# Shaping a minibinder for an N-acetyltransferase domain

A loop phenylalanine offers an aromatic ring amid the greasy and acidic side chains of this site. The target is an N-acetyltransferase domain-containing protein from Pseudomonadota, and its partner is a 93-residue minibinder. All structures and all gains or losses in binding here come from computation, with no experimental check.

Target: MNLHYRPAHPDDAAACIDLRGRTRENAFSAEDLRALGITPESWRDGIRDGSLPGVVALADGALAGYCFGDRDSGEILVLALLPACEGRGIGRALLDQVMQTLRGLGHERLFLSCAADPGVRSHGFYRRLGWTPTGEIDAAGDEVLAYRFR

Starting binder: IPERFLKMAALLQAALAPHAEVELEEASPEEVLLIVRLRVRDPSGREETHTREVRIPRRAPQSSLEKEFLMALSEARRFIALVQAGRVEEFYQ

Folding the sequences together gives this model.
């Protein structure tokens, strides 16, 4: 597998939205995402104006995953990876790069939501990378984690 | 009720029309209650109903807010499709 990481371009938006429907967990169809205003157009605009900083991972030239943050809040909004690309350090590399971008924009503290269930892959992933629970859990069973740069 | 909740509720209402009534209520100073009430007719003309209620923190991260509304939409669309196909029992499986 030949991996390449680069900043997200506006033209990546459609492929990213499509991939979001093909992940192992939290997959939502493009139709459902569009109905709630999560569209290639809205992501293209956010990438273009810098409000949605992101990185894409290409495996053998094909989109394997991505991570996007929110410029203004310091939230990691989404980290998505094709199931076949899991367990290869791709998720960490994507996350690290977006975290560095958000730090460079002045954020001292980042936050995200992930599954609170210990049996779900993402539960341990962020914790091993130094993210800690805030104690908040929503009705979907997600918890809010925070990360503070030193 | 925060504007970002109102925007999402309007989109959800529009996506589920005419089968749904979507409401937002202040459950407490710290939580918003999302209520989705479905009414859908099956092929025999019988009306089936379903209600989803979920409390969402007022200050929930944006991704959490989006996920809650996406889950509500997905559940509602599944209910509508099954009722319209005369297969509502599968919804409760």
């Amino acid at each position: 597998m030949n991996l390449h990481y680069r900043p997200a371009h506006p033209d990546d938006a459609a492929a990213c939205i499509d991939l979001r429907g093909r992940t192992r967990e939290n997959a939502f169809s493009a139709e459902d995402l569009r109905a709630l205003g999560i569209t290639p157009e809205s992501w293209r605009d956010g990438i273009r104006d810098g409000s949605l900083p992101g990185v894409v991972a290409l495996a053998d030239g094909a989109l394997a995953g991505y991570c996007f943050g929110d410029r203004d809040s310091g939230e990691i909004l989404v980290l998505a990876l094709l199931p076949a690309c899991e367990g290869r350090g791709i998720g960490r590399a994507l996350l690290d790069q977006v975290m560095q971008t958000l730090r460079g924009l002045g954020h001292e503290r980042l936050f995200l939501s992930c599954a609170a269930d210990p049996g779900v892959r993402s539960h341990g992933f962020y914790r091993r990378l130094g993210w800690t629970p805030t104690g908040e859990i929503d009705a979907a069973g997600d918890e809010v984690l925070a990360y503070r740069f030193r | 009720i925060p504007e970002r909740f109102l925007k999402m509720a309007a989109l959800l209402q529009a996506a589920l029309a005419p089968h749904a009534e979507v409401e937002l209520e202040e459950a407490s100073p710290e939580e918003v209650l999302l209520i989705v009430r479905l009414r859908v007719r099956d092929p025999s003309g019988r009306e089936e109903t379903h209600t989803r209620e979920v409390r969402i923190p007022r200050r929930a991260p944006q991704s959490s807010l989006e996920k809650e509304f996406l889950m509500a939409l997905s559940e509602a669309r599944r209910f509508i499709a099954l009722v319209q196909a005369g297969r509502v029992e599968e919804f409760y499986q």

Each round changes a binder residue in the baseline, the best design so far.

## Round 1

Q: What does A72V do in the binder's second helix?

A: It is predicted to weaken binding. Neither side chain holds a steady target contact. Binder S63 gains a hydrogen bond to target S113 and binder E68 meets target A139, so contacts leave the loss unexplained. Branched valine may suit the helix less well.

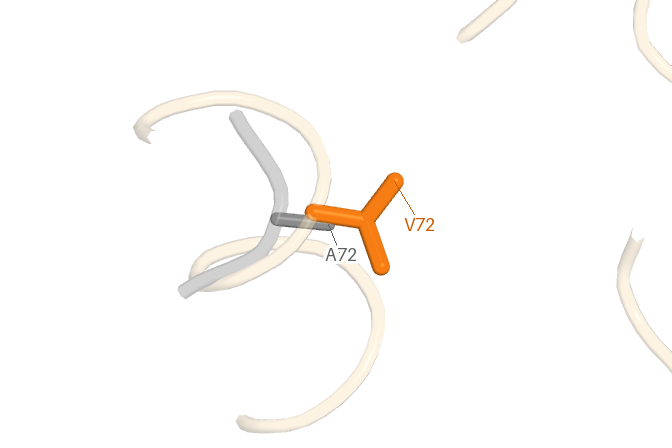
A72V, with no target residue near enough to draw; close-ups show old side chains gray, new ones orange and target residues blue. In every panel, a dashed line is a polar contact in that particular model; the text counts only contacts that most of the models share.

## Round 2

Q: How does K67T, in the same helix, fare?

A: Predicted affinity decreases. Lysine hydrogen-bonds to target N26, lies against F28 and forms a salt bridge with D142. Threonine touches only target A140, probably lacking the reach and charge this spot favors.

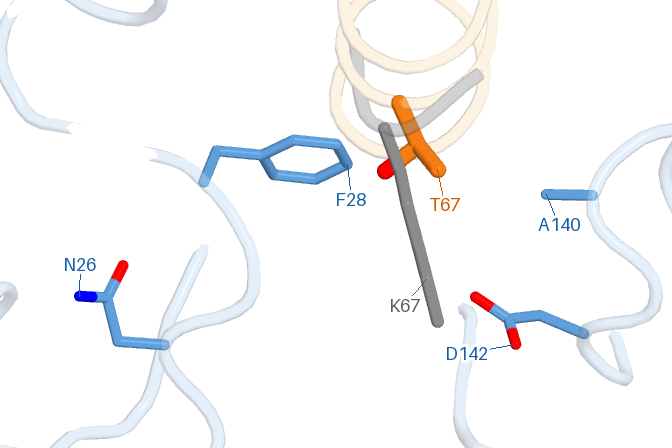
K67T with target N26, F28, A140 and D142.

## Round 3

Q: What follows from E68S, next along the helix?

A: The design ranks about level, and the baseline stays. Glutamate hydrogen-bonds to the backbone of target A139 and A140 but sits near the like-charged D138. Serine just grazes A140, and binder S64 loses its hydrogen bond to target S113. Relieved repulsion may offset the lost bonds.

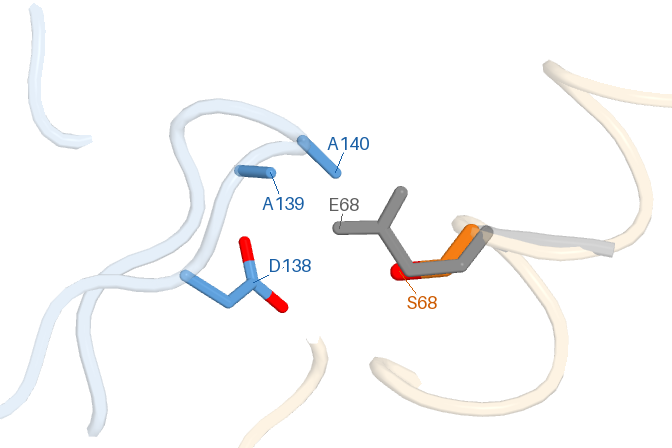
E68S with target D138, A139 and A140.

## Round 4

Q: What happens with K67D in the second helix?

A: The modelled interface deteriorates sharply. Aspartate pairs with target R20 but abandons N26, F28 and D142, while binder P61 leaves target F111 and V144. As with threonine, reach and positive charge are gone, and an acid near D142 plausibly adds to the cost.

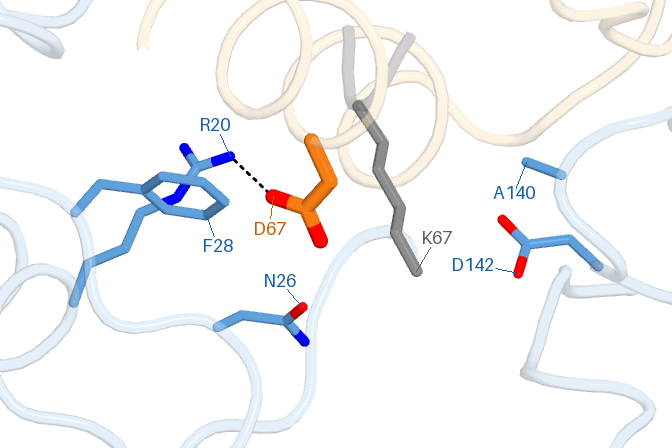
K67D with target R20, N26, F28, A140 and D142.

## Round 5

Q: How does F69L affect the second helix?

A: The design ranks far lower, with no reliable placement on the target. Phenylalanine only brushes target L36, too little to explain this. Its ring may instead support the binder's own fold.

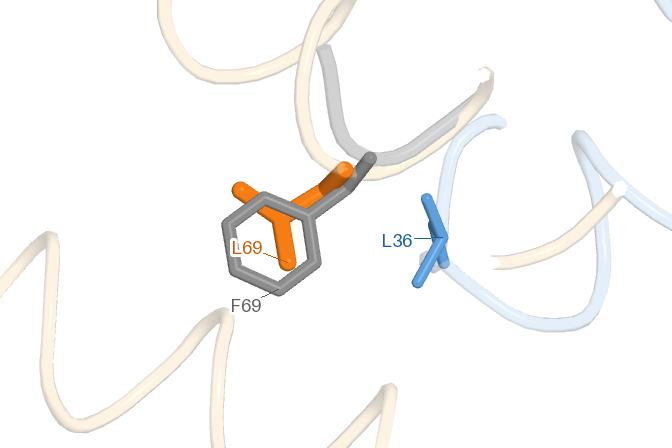
F69L with target L36.

## Round 6

Q: What about L73F, a helical turn further on?

A: This is a much poorer predicted binder, and its position on the target becomes uncertain. Leucine rests against target D32 and L36, where a rigid ring may be too bulky.

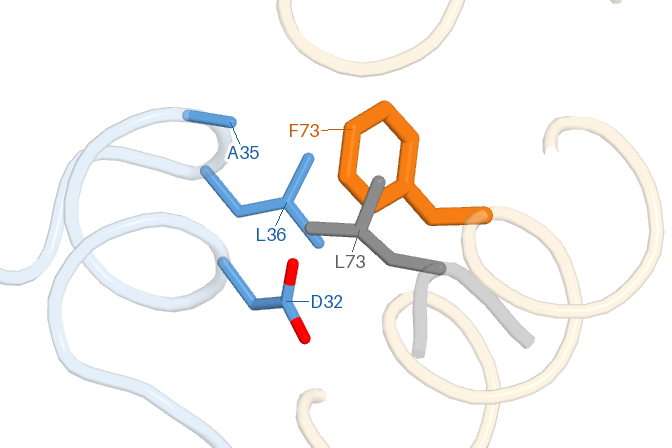
L73F with target D32, A35 and L36.

## Round 7

Q: What does R77K do, later in that helix?

A: It ranks lower. Lysine keeps the salt bridges to target E31 and D32 but loses arginine's close packing with E31. Charge alone seems insufficient, and arginine's broader tip may fit these acids better.

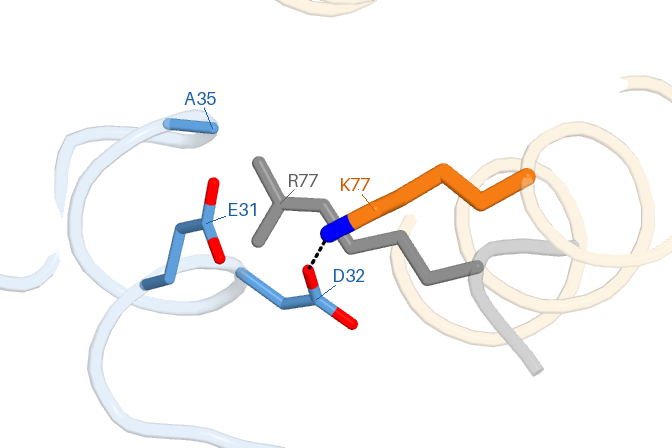
R77K with target E31, D32 and A35.

## Round 8

Q: How does L70V, midway along the second helix, compare?

A: Predicted affinity decreases steeply. Leucine nestles among target F28, D32, L33 and L36, and the shorter valine misses D32. Binder M71 also loses target A140, and binder K67 packs less closely with target D142. Valine probably underfills this largely hydrophobic patch.

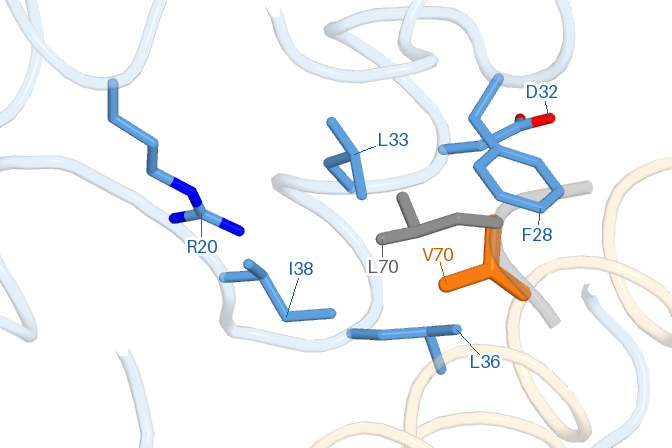
L70V with target R20, F28, D32, L33, L36 and I38.

## Round 9

Q: What is the effect of F69R in the same helix?

A: It is predicted to weaken binding greatly, and no dependable complex emerges. Phenylalanine's faint contact with target L36 again explains little. Since neither leucine nor arginine substitutes, the aromatic shape itself seems to matter.

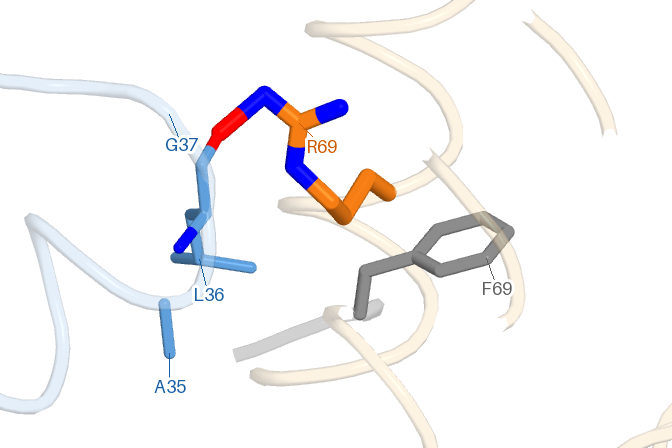
F69R with target A35, L36 and G37.

## Round 10

Q: What comes of P61K, in the loop before the second helix?

A: The design ranks much lower. Proline sits against target F111 and V144, whereas lysine lies by E75 and S113. Binder S63 also loses its hydrogen bonds to target E75. Proline likely supplies both a nonpolar surface and the stiffness to position its neighbors.

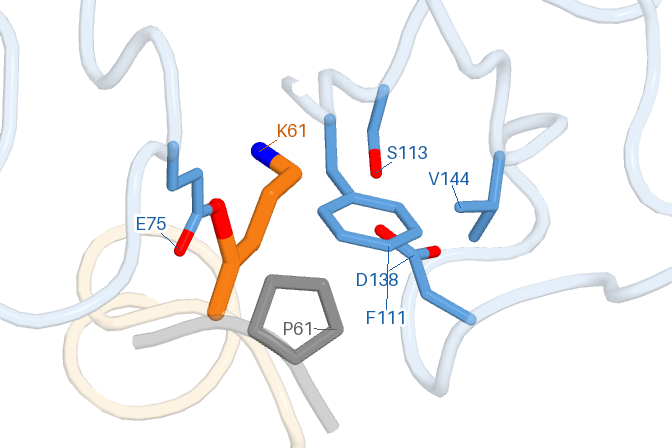
P61K with target E75, F111, S113, D138 and V144.

## Round 11

Q: How does the second helix respond to L70F?

A: The modelled interface deteriorates severely, leaving no trustworthy arrangement. Phenylalanine may overcrowd leucine's place among target F28, D32, L33 and L36. Together with valine, this suggests a narrow size tolerance.

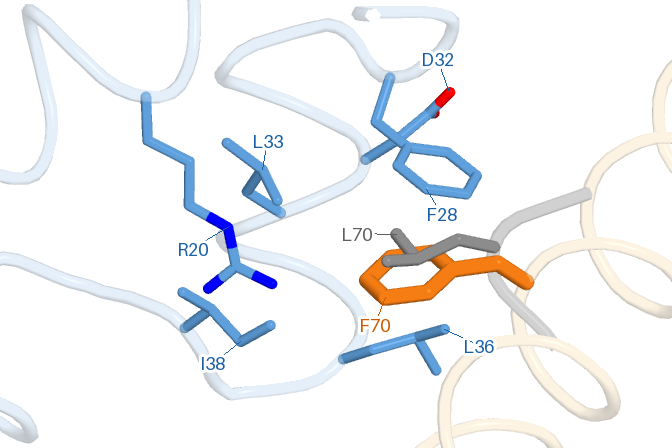
L70F with target R20, F28, D32, L33, L36 and I38.

## Round 12

Q: What does A27L do in the binder's first strand?

A: Predicted affinity increases, and A27L joins the baseline. Neither residue steadily contacts the target. Binder E68 now meets target A139, but that also happens in lower-ranked designs, so it hardly explains the gain. Leucine may improve packing within the binder.

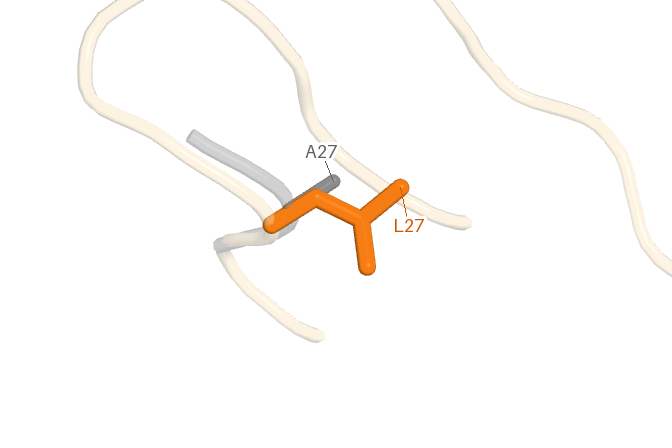
A27L, with no target residue near enough to draw.

## Round 13

Q: How does A72V in the second helix fare alongside A27L?

A: It is again a poorer predicted binder. Position 72 still makes no steady target contact. Binder K67 gains target F28 and binder E68 bonds to the backbone of target A139, while binder P57 loses target D138. These mixed shifts settle little, and valine's poorer helix fit remains plausible.

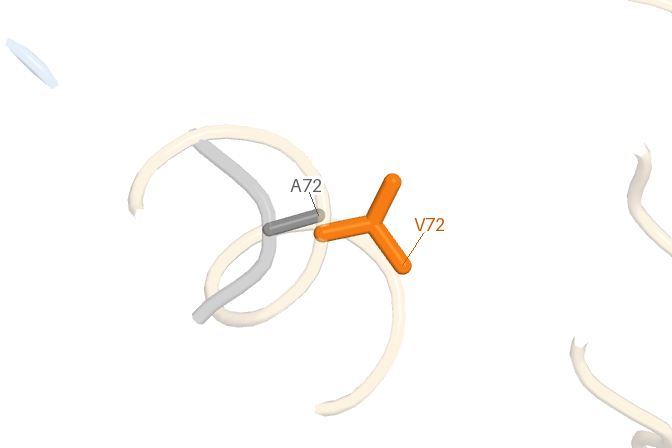
A72V, with no target residue close enough to show.

## Round 14

Q: What happens with M71A, the adjacent helix position?

A: The design ranks lower. Methionine lies against target F28, which alanine scarcely reaches, and binder K67 loses its hydrogen bond to target N26. A long, flexible side chain probably covers the ring better.

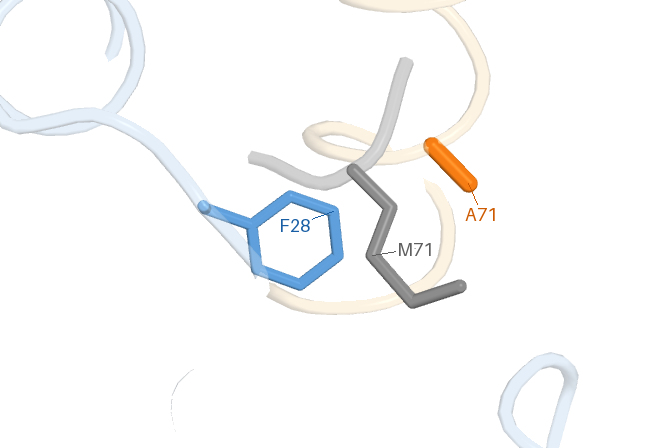
M71A with target F28.

## Round 15

Q: What follows from A9G in the binder's first helix?

A: The change is predicted to strengthen binding and is carried forward. Neither residue has a steady target contact, and binder R77 loses its packing with target E31, so contacts do not explain the result. Glycine usually destabilizes helices, though here it might let the fold settle differently.

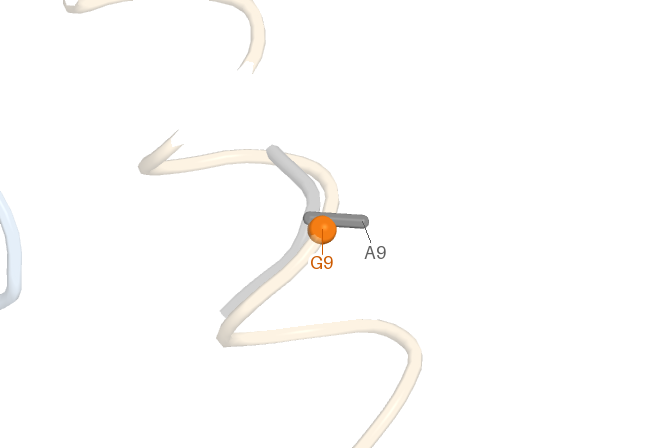
A9G, with no target residue near enough to draw.

## Round 16

Q: How does L11I, also in the first helix, compare?

A: Predicted affinity decreases sharply, and the binder's placement becomes unreliable. Leucine leans on target L36. Isoleucine is equally large but branches nearer the backbone, which may disturb that contact or the helix.

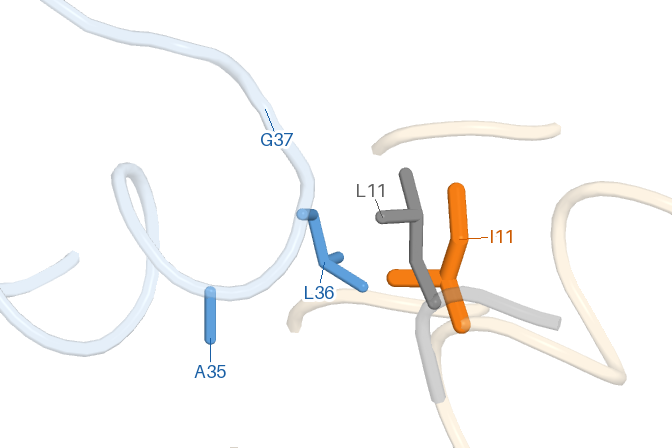
L11I with target A35, L36 and G37.

## Round 17

Q: What does Q62L do at the start of the second helix?

A: It ranks far lower. Both residues touch target L77 and hydrogen-bond through their backbone to target E75, so contacts offer no explanation. Glutamine's polar tip may suit these surroundings better.

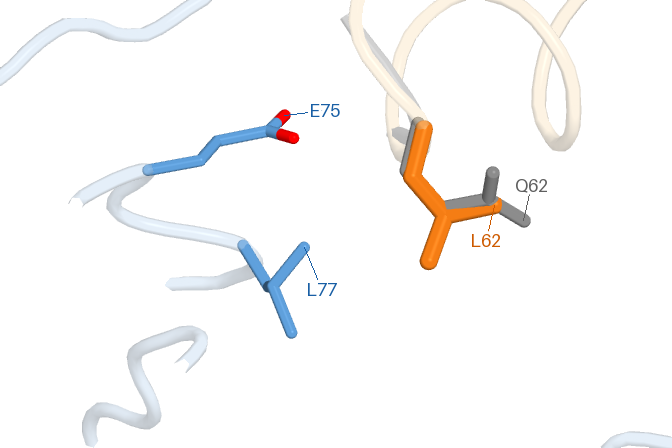
Q62L with target E75 and L77.

## The resulting design

The best design is A9G/A27L, which ranks far higher than the start and has a confidently predicted interface. Both changes lie outside the steady target contacts.

Final binder: IPERFLKMGALLQAALAPHAEVELEELSPEEVLLIVRLRVRDPSGREETHTREVRIPRRAPQSSLEKEFLMALSEARRFIALVQAGRVEEFYQ

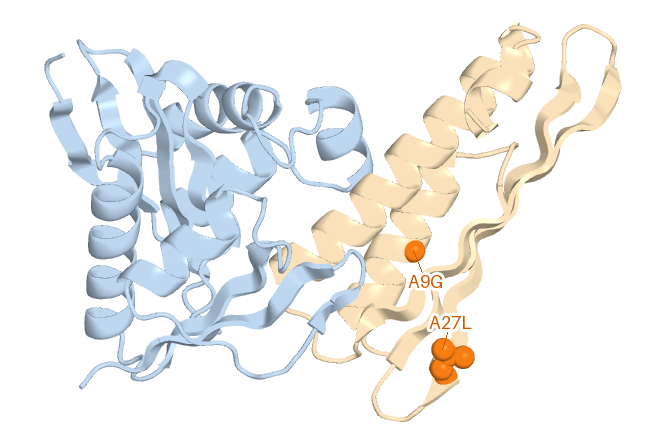
The whole final complex, with the target pale blue, the binder pale orange and side chains that differ from the start as orange spheres.

## What this target wants

The predictions favor closely fitted hydrophobic side chains around target F28, L33 and L36: leucine at binder positions 11, 70 and 73, and methionine at 71. Binder P61 covers target F111 and V144, while binder Q62 and S63 hydrogen-bond to target E75.

The target's acids favor long, positive partners, with binder K67 reaching target D142 and N26, and binder R77 pairing with target D32. Binder position 68 accepts glutamate or serine.

The models disfavor resizing or rebranching the interface leucines, shortening binder K67 or M71, and the replacements tried for P61, Q62 and R77. They also favor keeping binder F69 and A72 despite little or no target contact. Together with the gains from G9 and L27, this suggests that the fold behind the interface deserves as much attention as the contacts themselves.